Q: What chemical problem does this site pose for a binder?

A: It mixes grease with charge. A small hydrophobic patch lies among acidic side chains, so a binder has to cover nonpolar surface without stranding charged groups away from water. The target is a Calditrichota protein of the glyoxalase/bleomycin resistance/extradiol dioxygenase family, and the binder is a helical miniprotein of 93 residues. All structures and outcomes here are computed, and none has been checked by experiment.

Q: The target sequence is: MMVLIDEVLETCLYVNDIDVAEEFYSRLLNAAAYSRQGERHVFFRVGKTMLLLFNPDETGKPGSVPAHGARGPGHVAFTVSHARIDFWHARLRELDIEIEQEHDWPSGGKSIYFRDPFNNSLELATKDTWP

The starting binder is: RRLTPRERRRAIRREYRLLDQAFRAGNVSGIVFIIQAFLARILPDREARRVARAAKREIRRLRAAGLRPSDPGFRRAIRRILDRAIARADRQQ

Modelled complex:
Amino acid sequence: MMVLIDEVLETCLYVNDIDVAEEFYSRLLNAAAYSRQGERHVFFRVGKTMLLLFNPDETGKPGSVPAHGARGPGHVAFTVSHARIDFWHARLRELDIEIEQEHDWPSGGKSIYFRDPFNNSLELATKDTWP
Amino acid sequence: RRLTPRERRRAIRREYRLLDQAFRAGNVSGIVFIIQAFLARILPDREARRVARAAKREIRRLRAAGLRPSDPGFRRAIRRILDRAIARADRQQ
Repeated sequence: MMVLIDEVLETCLYVNDIDVAEEFYSRLLNAAAYSRQGERHVFFRVGKTMLLLFNPDETGKPGSVPAHGARGPGHVAFTVSHARIDFWHARLRELDIEIEQEHDWPSGGKSIYFRDPFNNSLELATKDTWP
Repeated sequence: RRLTPRERRRAIRREYRLLDQAFRAGNVSGIVFIIQAFLARILPDREARRVARAAKREIRRLRAAGLRPSDPGFRRAIRRILDRAIARADRQQ
């Protein structure tokens, strides 16, 4: 019997300051927040997927949905086209973001790694990273 | 929007805790970004930009001297700049 899950609906990162997170991700994504709840969270739409930024000091408290939270650096990759790799190199520099690593995958995919202010590992990657 | 004095003190404590984490992690880009975002919330725009530029210059100088963000001297130098700016702003109110 086959079990079908369509796709990953959302992903999240944990952050310690929602004001700082909103400012950083608004600039990185060139988009306004989709929604925000005080010091608990700020959400962004990225294509068809949602990026959820949570403060674990708030999400660990009892509420209308089950509590959650994690500590330490998380990881998210964002898709960019090959044609825009050079653009993103320049854009990250414009944003005063140091590139931590660049990687060429055996598939022909390319990745650019950097950090958000909370030390989460962020990545810009081409789709052919996963053939 | 202007913070109440209580909100301001709480914001300052929160941001210094966030900065300490970035210092320990060696996250230079994070340190710079946190400082800019923080100063914009608590200082007038022109002063916030001036202090942010001074902090960035000091970060460059410390790195050129071989210090890492996790070194206590690095953190102290940057904290001194921020402390002086906050104290100056508090005196003007």

Each step is compared with the reference, the best design up to that point. What happens with E15W in the binder's first helix plus G30V in its second?

A: The pair is predicted to be severely damaging. Glu15 starts near the like-charged target Asp17, and Gly30 grazes target Pro117. The variant has no reliable bound arrangement, so its contacts cannot be read. Valine may crowd the proline, or tryptophan may be too bulky, but the effects cannot be separated.

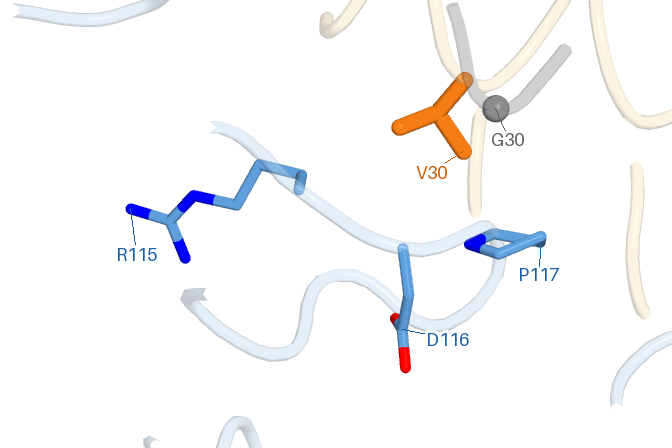
G30V beside target Arg115, Asp116 and Pro117, with the old side chain gray, the new one orange and target residues blue. Dashes in these pictures mark polar contacts in a single prediction; the text follows the consensus of the predictions, so the two can differ.

Q: What about L18V in the first helix with F33M in the second?

A: That design is far inferior by the score. Leu18 rests on target Val20 and Phe118, whereas valine keeps Phe118 and trades Val20 for Asn16. Phe33 spreads across target Val20, Glu23, Phe24, Arg27 and Pro117, while methionine meets Phe24, Ile97 and Pro117. Binder Arg41 settles against target Asp19, but binder Ser29 and Arg63 lose their bonds to target Glu98. Thinner coverage of the hydrophobic patch may contribute.

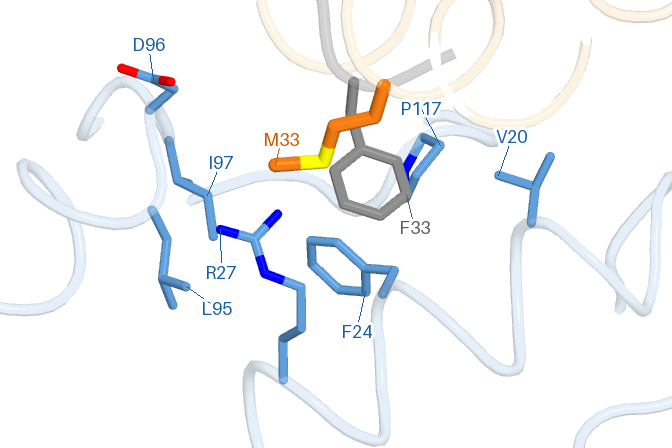
F33M with target Val20, Phe24, Arg27, Leu95, Asp96, Ile97 and Pro117.

Q: And N27D, in the loop between those helices?

A: It is predicted to impair binding severely. Binder Asn27 hydrogen-bonds to target Asn119 and the backbone of Asp116, and with aspartate no dependable complex emerges. Aspartate has nearly the same shape, but it probably fails here because it cannot donate a hydrogen bond and brings negative charge to an acidic surface.

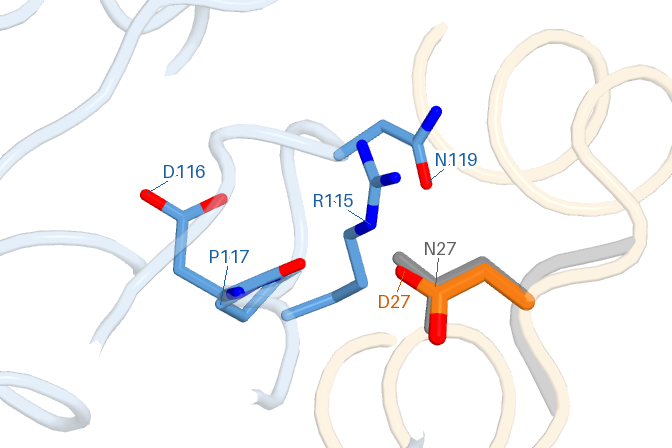
N27D, laid onto the earlier design's pose, near target Arg115, Asp116, Pro117 and Asn119.

Q: How does F33L fare?

A: It is inferior by the score. Leucine keeps target Phe24 and Pro117 but gives up the ring's reach to Val20, Glu23 and Arg27. Binder Gln36 gains a hydrogen bond to target Asp96, apparently too little to compensate in this design.

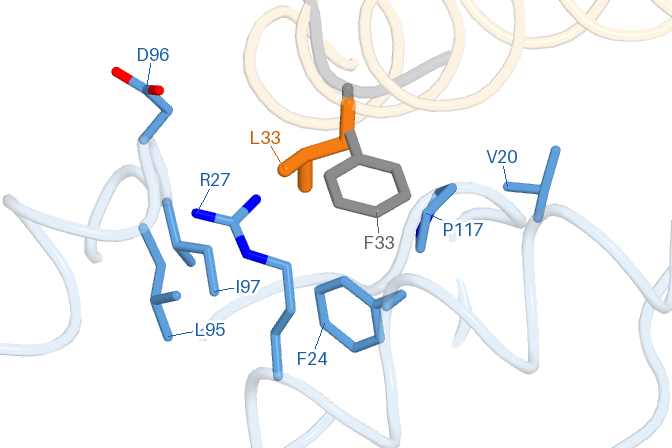
F33L among target Val20, Phe24, Arg27, Leu95, Asp96, Ile97 and Pro117.

Q: What follows from F33A together with R63Y in the third helix?

A: The combination is predicted to be very damaging. It removes both the ring that covers the patch and the salt bridge from binder Arg63 to target Glu98, and the binder can no longer be placed with confidence. Neither substitution can be blamed alone.

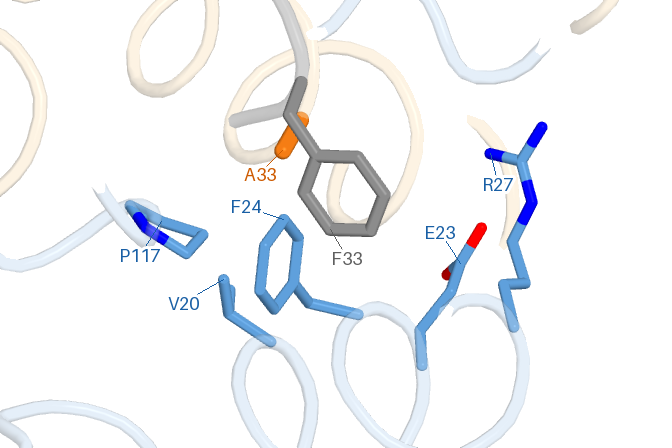
F33A facing target Val20, Glu23, Phe24, Arg27 and Pro117.

Q: What does E15R do?

A: It is predicted to improve binding, and the variant becomes the reference. Where glutamate sits close to the negative charge of target Asp17, arginine forms a salt bridge with it and also leans on target Val20. Turning repulsion into attraction is the likely benefit.

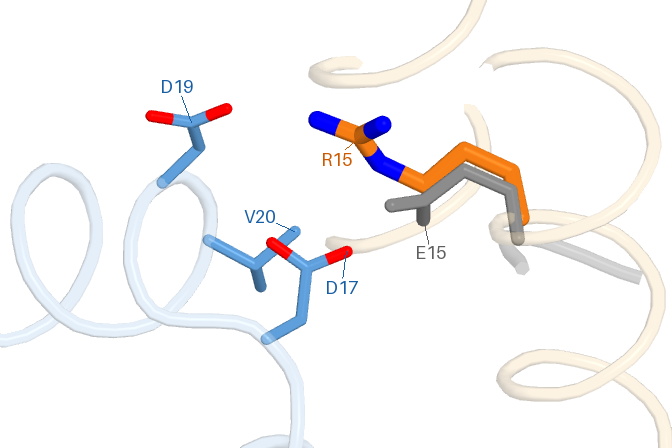
E15R next to target Asp17, Asp19 and Val20.

Q: How about R14E in the first helix and Q36A in the second?

A: By the score, the result is inferior. In the reference, Arg14 makes a salt bridge with target Glu39, and Gln36 only brushes target Asp96. Neither replacement holds a lasting contact. Reversing a charge beside acidic residues is a plausible cause, though the glutamine may matter too.

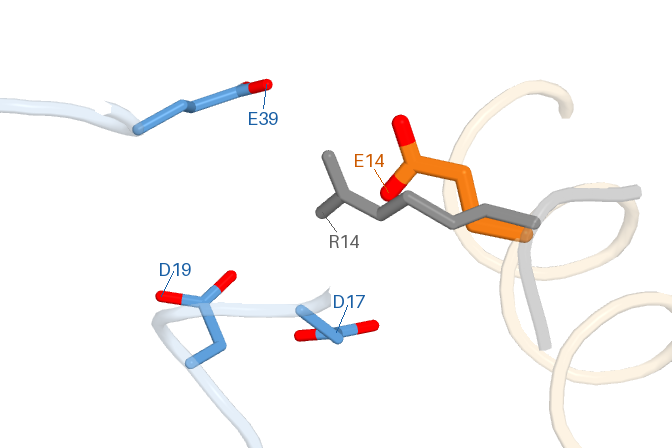
R14E with target Asp17, Asp19 and Glu39.

Q: And S29K in the second helix with K56F in the third?

A: Together they are predicted to impair binding greatly. Ser29 hydrogen-bonds to the backbone of target Glu98, Lys56 pairs with target Asp96, and the variant yields no trustworthy docking. Lysine may be too long for the serine's close approach, and phenylalanine cannot form a salt bridge. Either could be responsible.

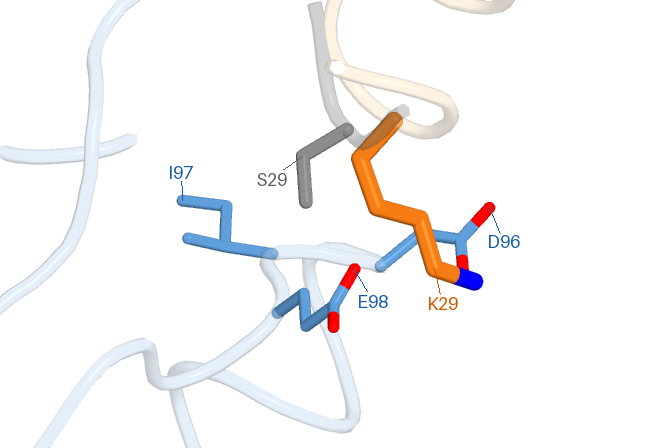
S29K alongside target Asp96, Ile97 and Glu98.

Q: What comes of R14Q with F33M?

A: This variant is far inferior by the score. Gln14 gives up the salt bridge to target Glu39 and only skims Asn16 and Asp17. Met33 retains target Glu23, Phe24 and Pro117 but not Val20 or Arg27. Binder Arg15 gains a salt bridge to target Asp19, and binder Ser29 a hydrogen bond to the target's Asp96 backbone, yet these apparently do not offset the losses.

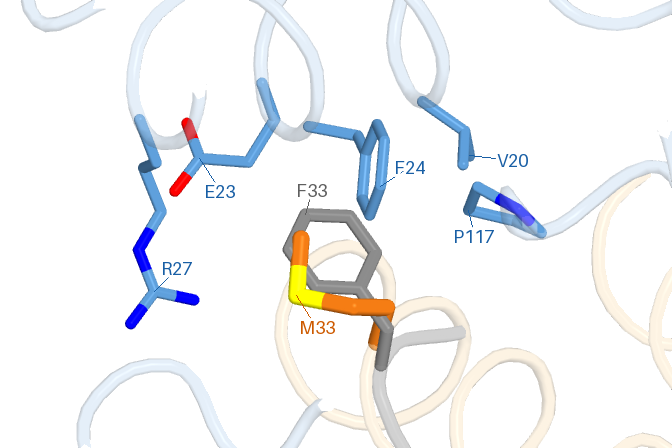
F33M against target Val20, Glu23, Phe24, Arg27 and Pro117.

Q: What about A37V in the second helix and A52F in the third?

A: The pair is predicted to be advantageous, and both substitutions enter the reference. Ala37 hardly reaches target Glu23, while valine sits firmly against it. Phe52 just grazes target Asp96, where alanine has no stable contact. Binder Arg15 also adds a salt bridge to target Asp19, and binder Gln36 a hydrogen bond to target Arg27. Better filling of the interface may explain the gain, but neither substitution is tested alone.

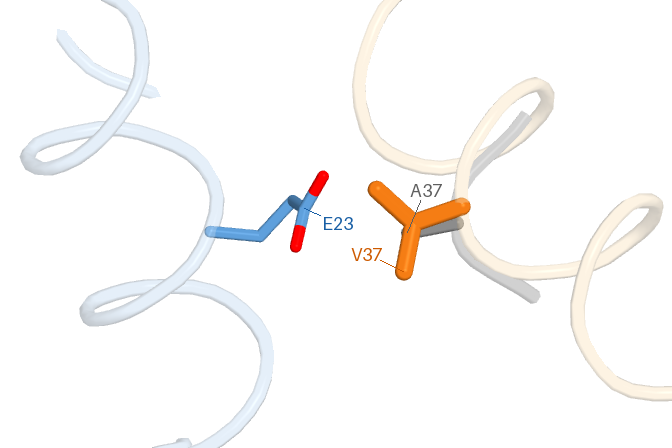
A37V beside target Glu23.

Q: And F33A with I86V in the fourth helix?

A: This design is superior by the score and becomes the reference. Ala33 keeps only target Pro117 from the ring's contacts, and residue 86 stays off the interface before and after. Binder Val37 now extends to target Asp19 and Val20, and binder Arg14 pairs with target Asp17. Meanwhile binder Arg15 leaves target Val20, and binder Gln21 and Ala25 let go of target Asn16 and Asn119, respectively.

Perhaps removing the ring lets the helix settle so that Val37 takes over some packing. The earlier Ala33 design lacks both Val37 and Arg63, so context may account for the difference, although I86V could contribute as well.

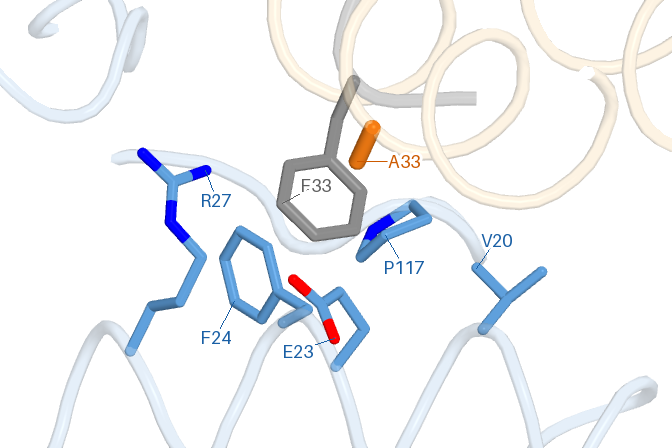
F33A with target Val20, Glu23, Phe24, Arg27 and Pro117.

Q: What is the effect of L18F with R41K in the second helix?

A: They are predicted to be highly damaging. Phe18 keeps leucine's contacts with target Val20 and Phe118 and adds Asp17 and Pro117. Lys41 preserves arginine's packing and salt bridge with target Asp19. Elsewhere, binder Gln36 gains a hydrogen bond to target Glu23, but binder Ser29 loses target Ile97 and binder Ile34 loses target Pro117. The local contacts do not explain so large a drop, though the bigger ring might displace the second helix.

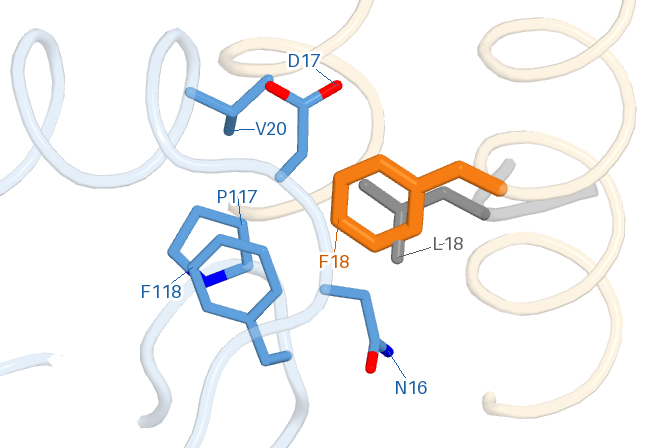
L18F among target Asn16, Asp17, Val20, Pro117 and Phe118.

Q: How does N27G turn out?

A: It is predicted to impair binding sharply. Glycine loses the hydrogen bond to the backbone of target Asp116. The next helix loosens too, as binder Ser29 loses its bond to target Glu98, Val32 its contact with target Asp96, and Gln36 its bond to target Arg27. Taken with the aspartate result, this suggests that the asparagine amide anchors the loop and positions the helix.

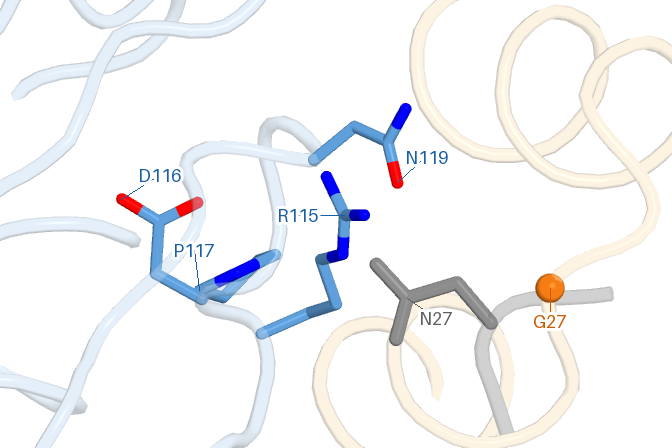
N27G near target Arg115, Asp116, Pro117 and Asn119.

Q: And R15F?

A: By the score it is far inferior. Phenylalanine touches target Val20 but forfeits the salt bridges to Asp17 and Asp19. Binder Leu18 also comes off target Phe118, and binder Val28 off target Glu98. Since arginine outperforms both glutamate and phenylalanine, and the tryptophan design also fares badly, positive charge seems to matter more here than bulk.

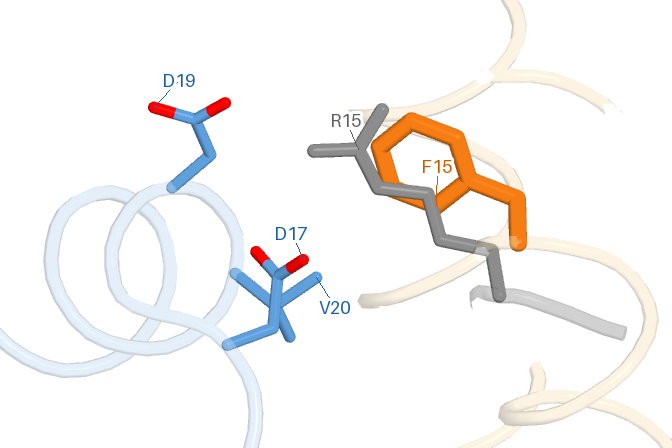
R15F facing target Asp17, Asp19 and Val20.

Q: What does R63M do?

A: It is predicted to be damaging. Methionine is long but uncharged, and it makes no persistent contact in place of the salt bridge to target Glu98. Binder Ser29 also loses its hydrogen bond to that residue's backbone, so the two interactions may support each other.

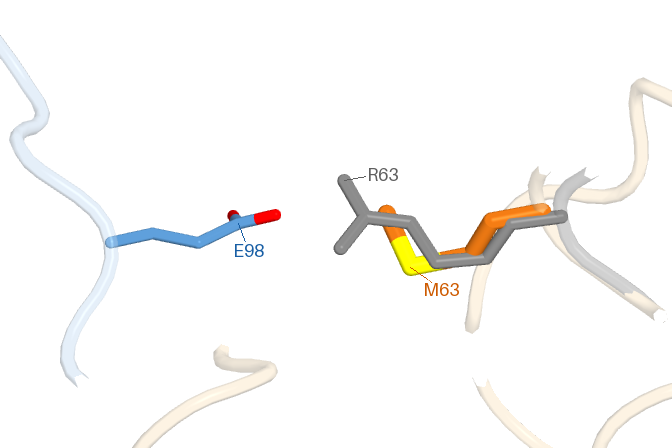
R63M with target Glu98.

Q: What about A33L?

A: The variant is much inferior by the score. Leucine reaches target Glu23 and Phe24 but loses alanine's contact with Pro117. Binder Arg14 gains a salt bridge to target Glu39, and binder Arg15 rests against target Asp17, but binder Val28 and Ser29 release the target's Ile97 and Glu98 stretch. Leucine thus trails phenylalanine in one background and alanine in another. It may be the wrong shape to replace the ring, yet too large for the fit that alanine allows.

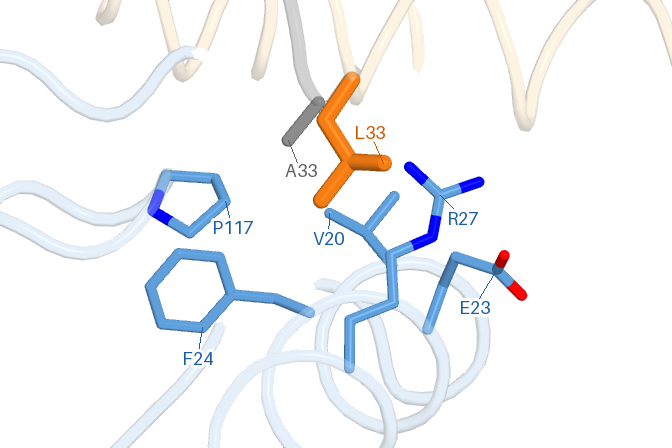
A33L among target Val20, Glu23, Phe24, Arg27 and Pro117.

Q: And R63L?

A: This substitution is predicted to impair binding. As with methionine, the salt bridge to target Glu98 disappears, along with binder Ser29's backbone hydrogen bond, and leucine finds no steady partner. Binder Gln36 gains a hydrogen bond to target Glu23, but the missing charge probably outweighs it.

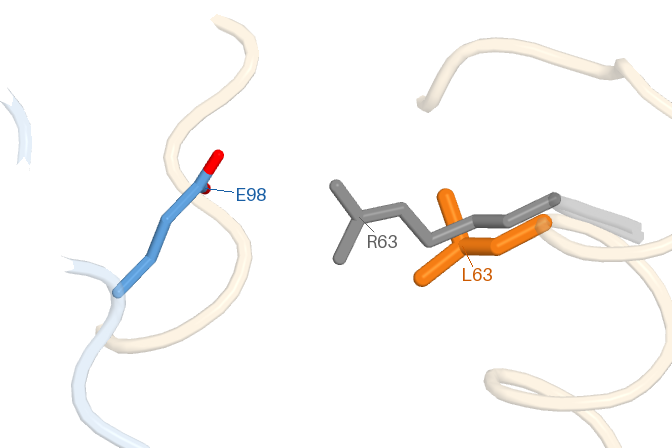
R63L beside target Glu98.

Q: Which design is best overall?

A: The one carrying E15R, F33A, A37V, A52F and I86V. It is far superior to the start by the score, and its interface is predicted with confidence.

Its sequence is: RRLTPRERRRAIRRRYRLLDQAFRAGNVSGIVAIIQVFLARILPDREARRVFRAAKREIRRLRAAGLRPSDPGFRRAIRRILDRAVARADRQQ

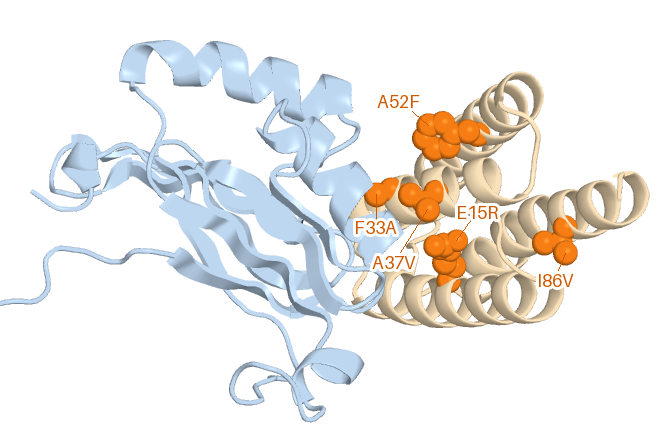
The final complex, with the target pale blue, the binder pale orange and side chains that differ from the start as orange spheres.

Q: So what does this target want from a binder?

A: The predictions favor positive charges facing its acidic residues. Binder Arg15 pairs with target Asp17 and Asp19, and Arg63 with target Glu98, and both positions are tested singly. Binder Arg14, Arg41 and Lys56 meet target Asp17, Asp19 and Asp96, respectively, though they are changed only in combinations. The target's backbone appears to want small polar partners, with binder Asn27 at Asp116 and binder Ser29 at Glu98.

Between these anchors, the predictions favor compact nonpolar side chains: binder Leu18 on target Val20 and Phe118, Ala33 and Ile34 on target Pro117, and Val37 across target Asp19, Val20 and Glu23. Alanine at 33 is favored only in a design that also has Val37 and Arg63.

They argue against acidic or aromatic residues at binder position 15, aspartate or glycine at 27, leucine at 33 and uncharged hydrophobic residues at 63. Less certainly, they also disfavor methionine at 33, resizing Leu18, and adding bulk at 29 or 30.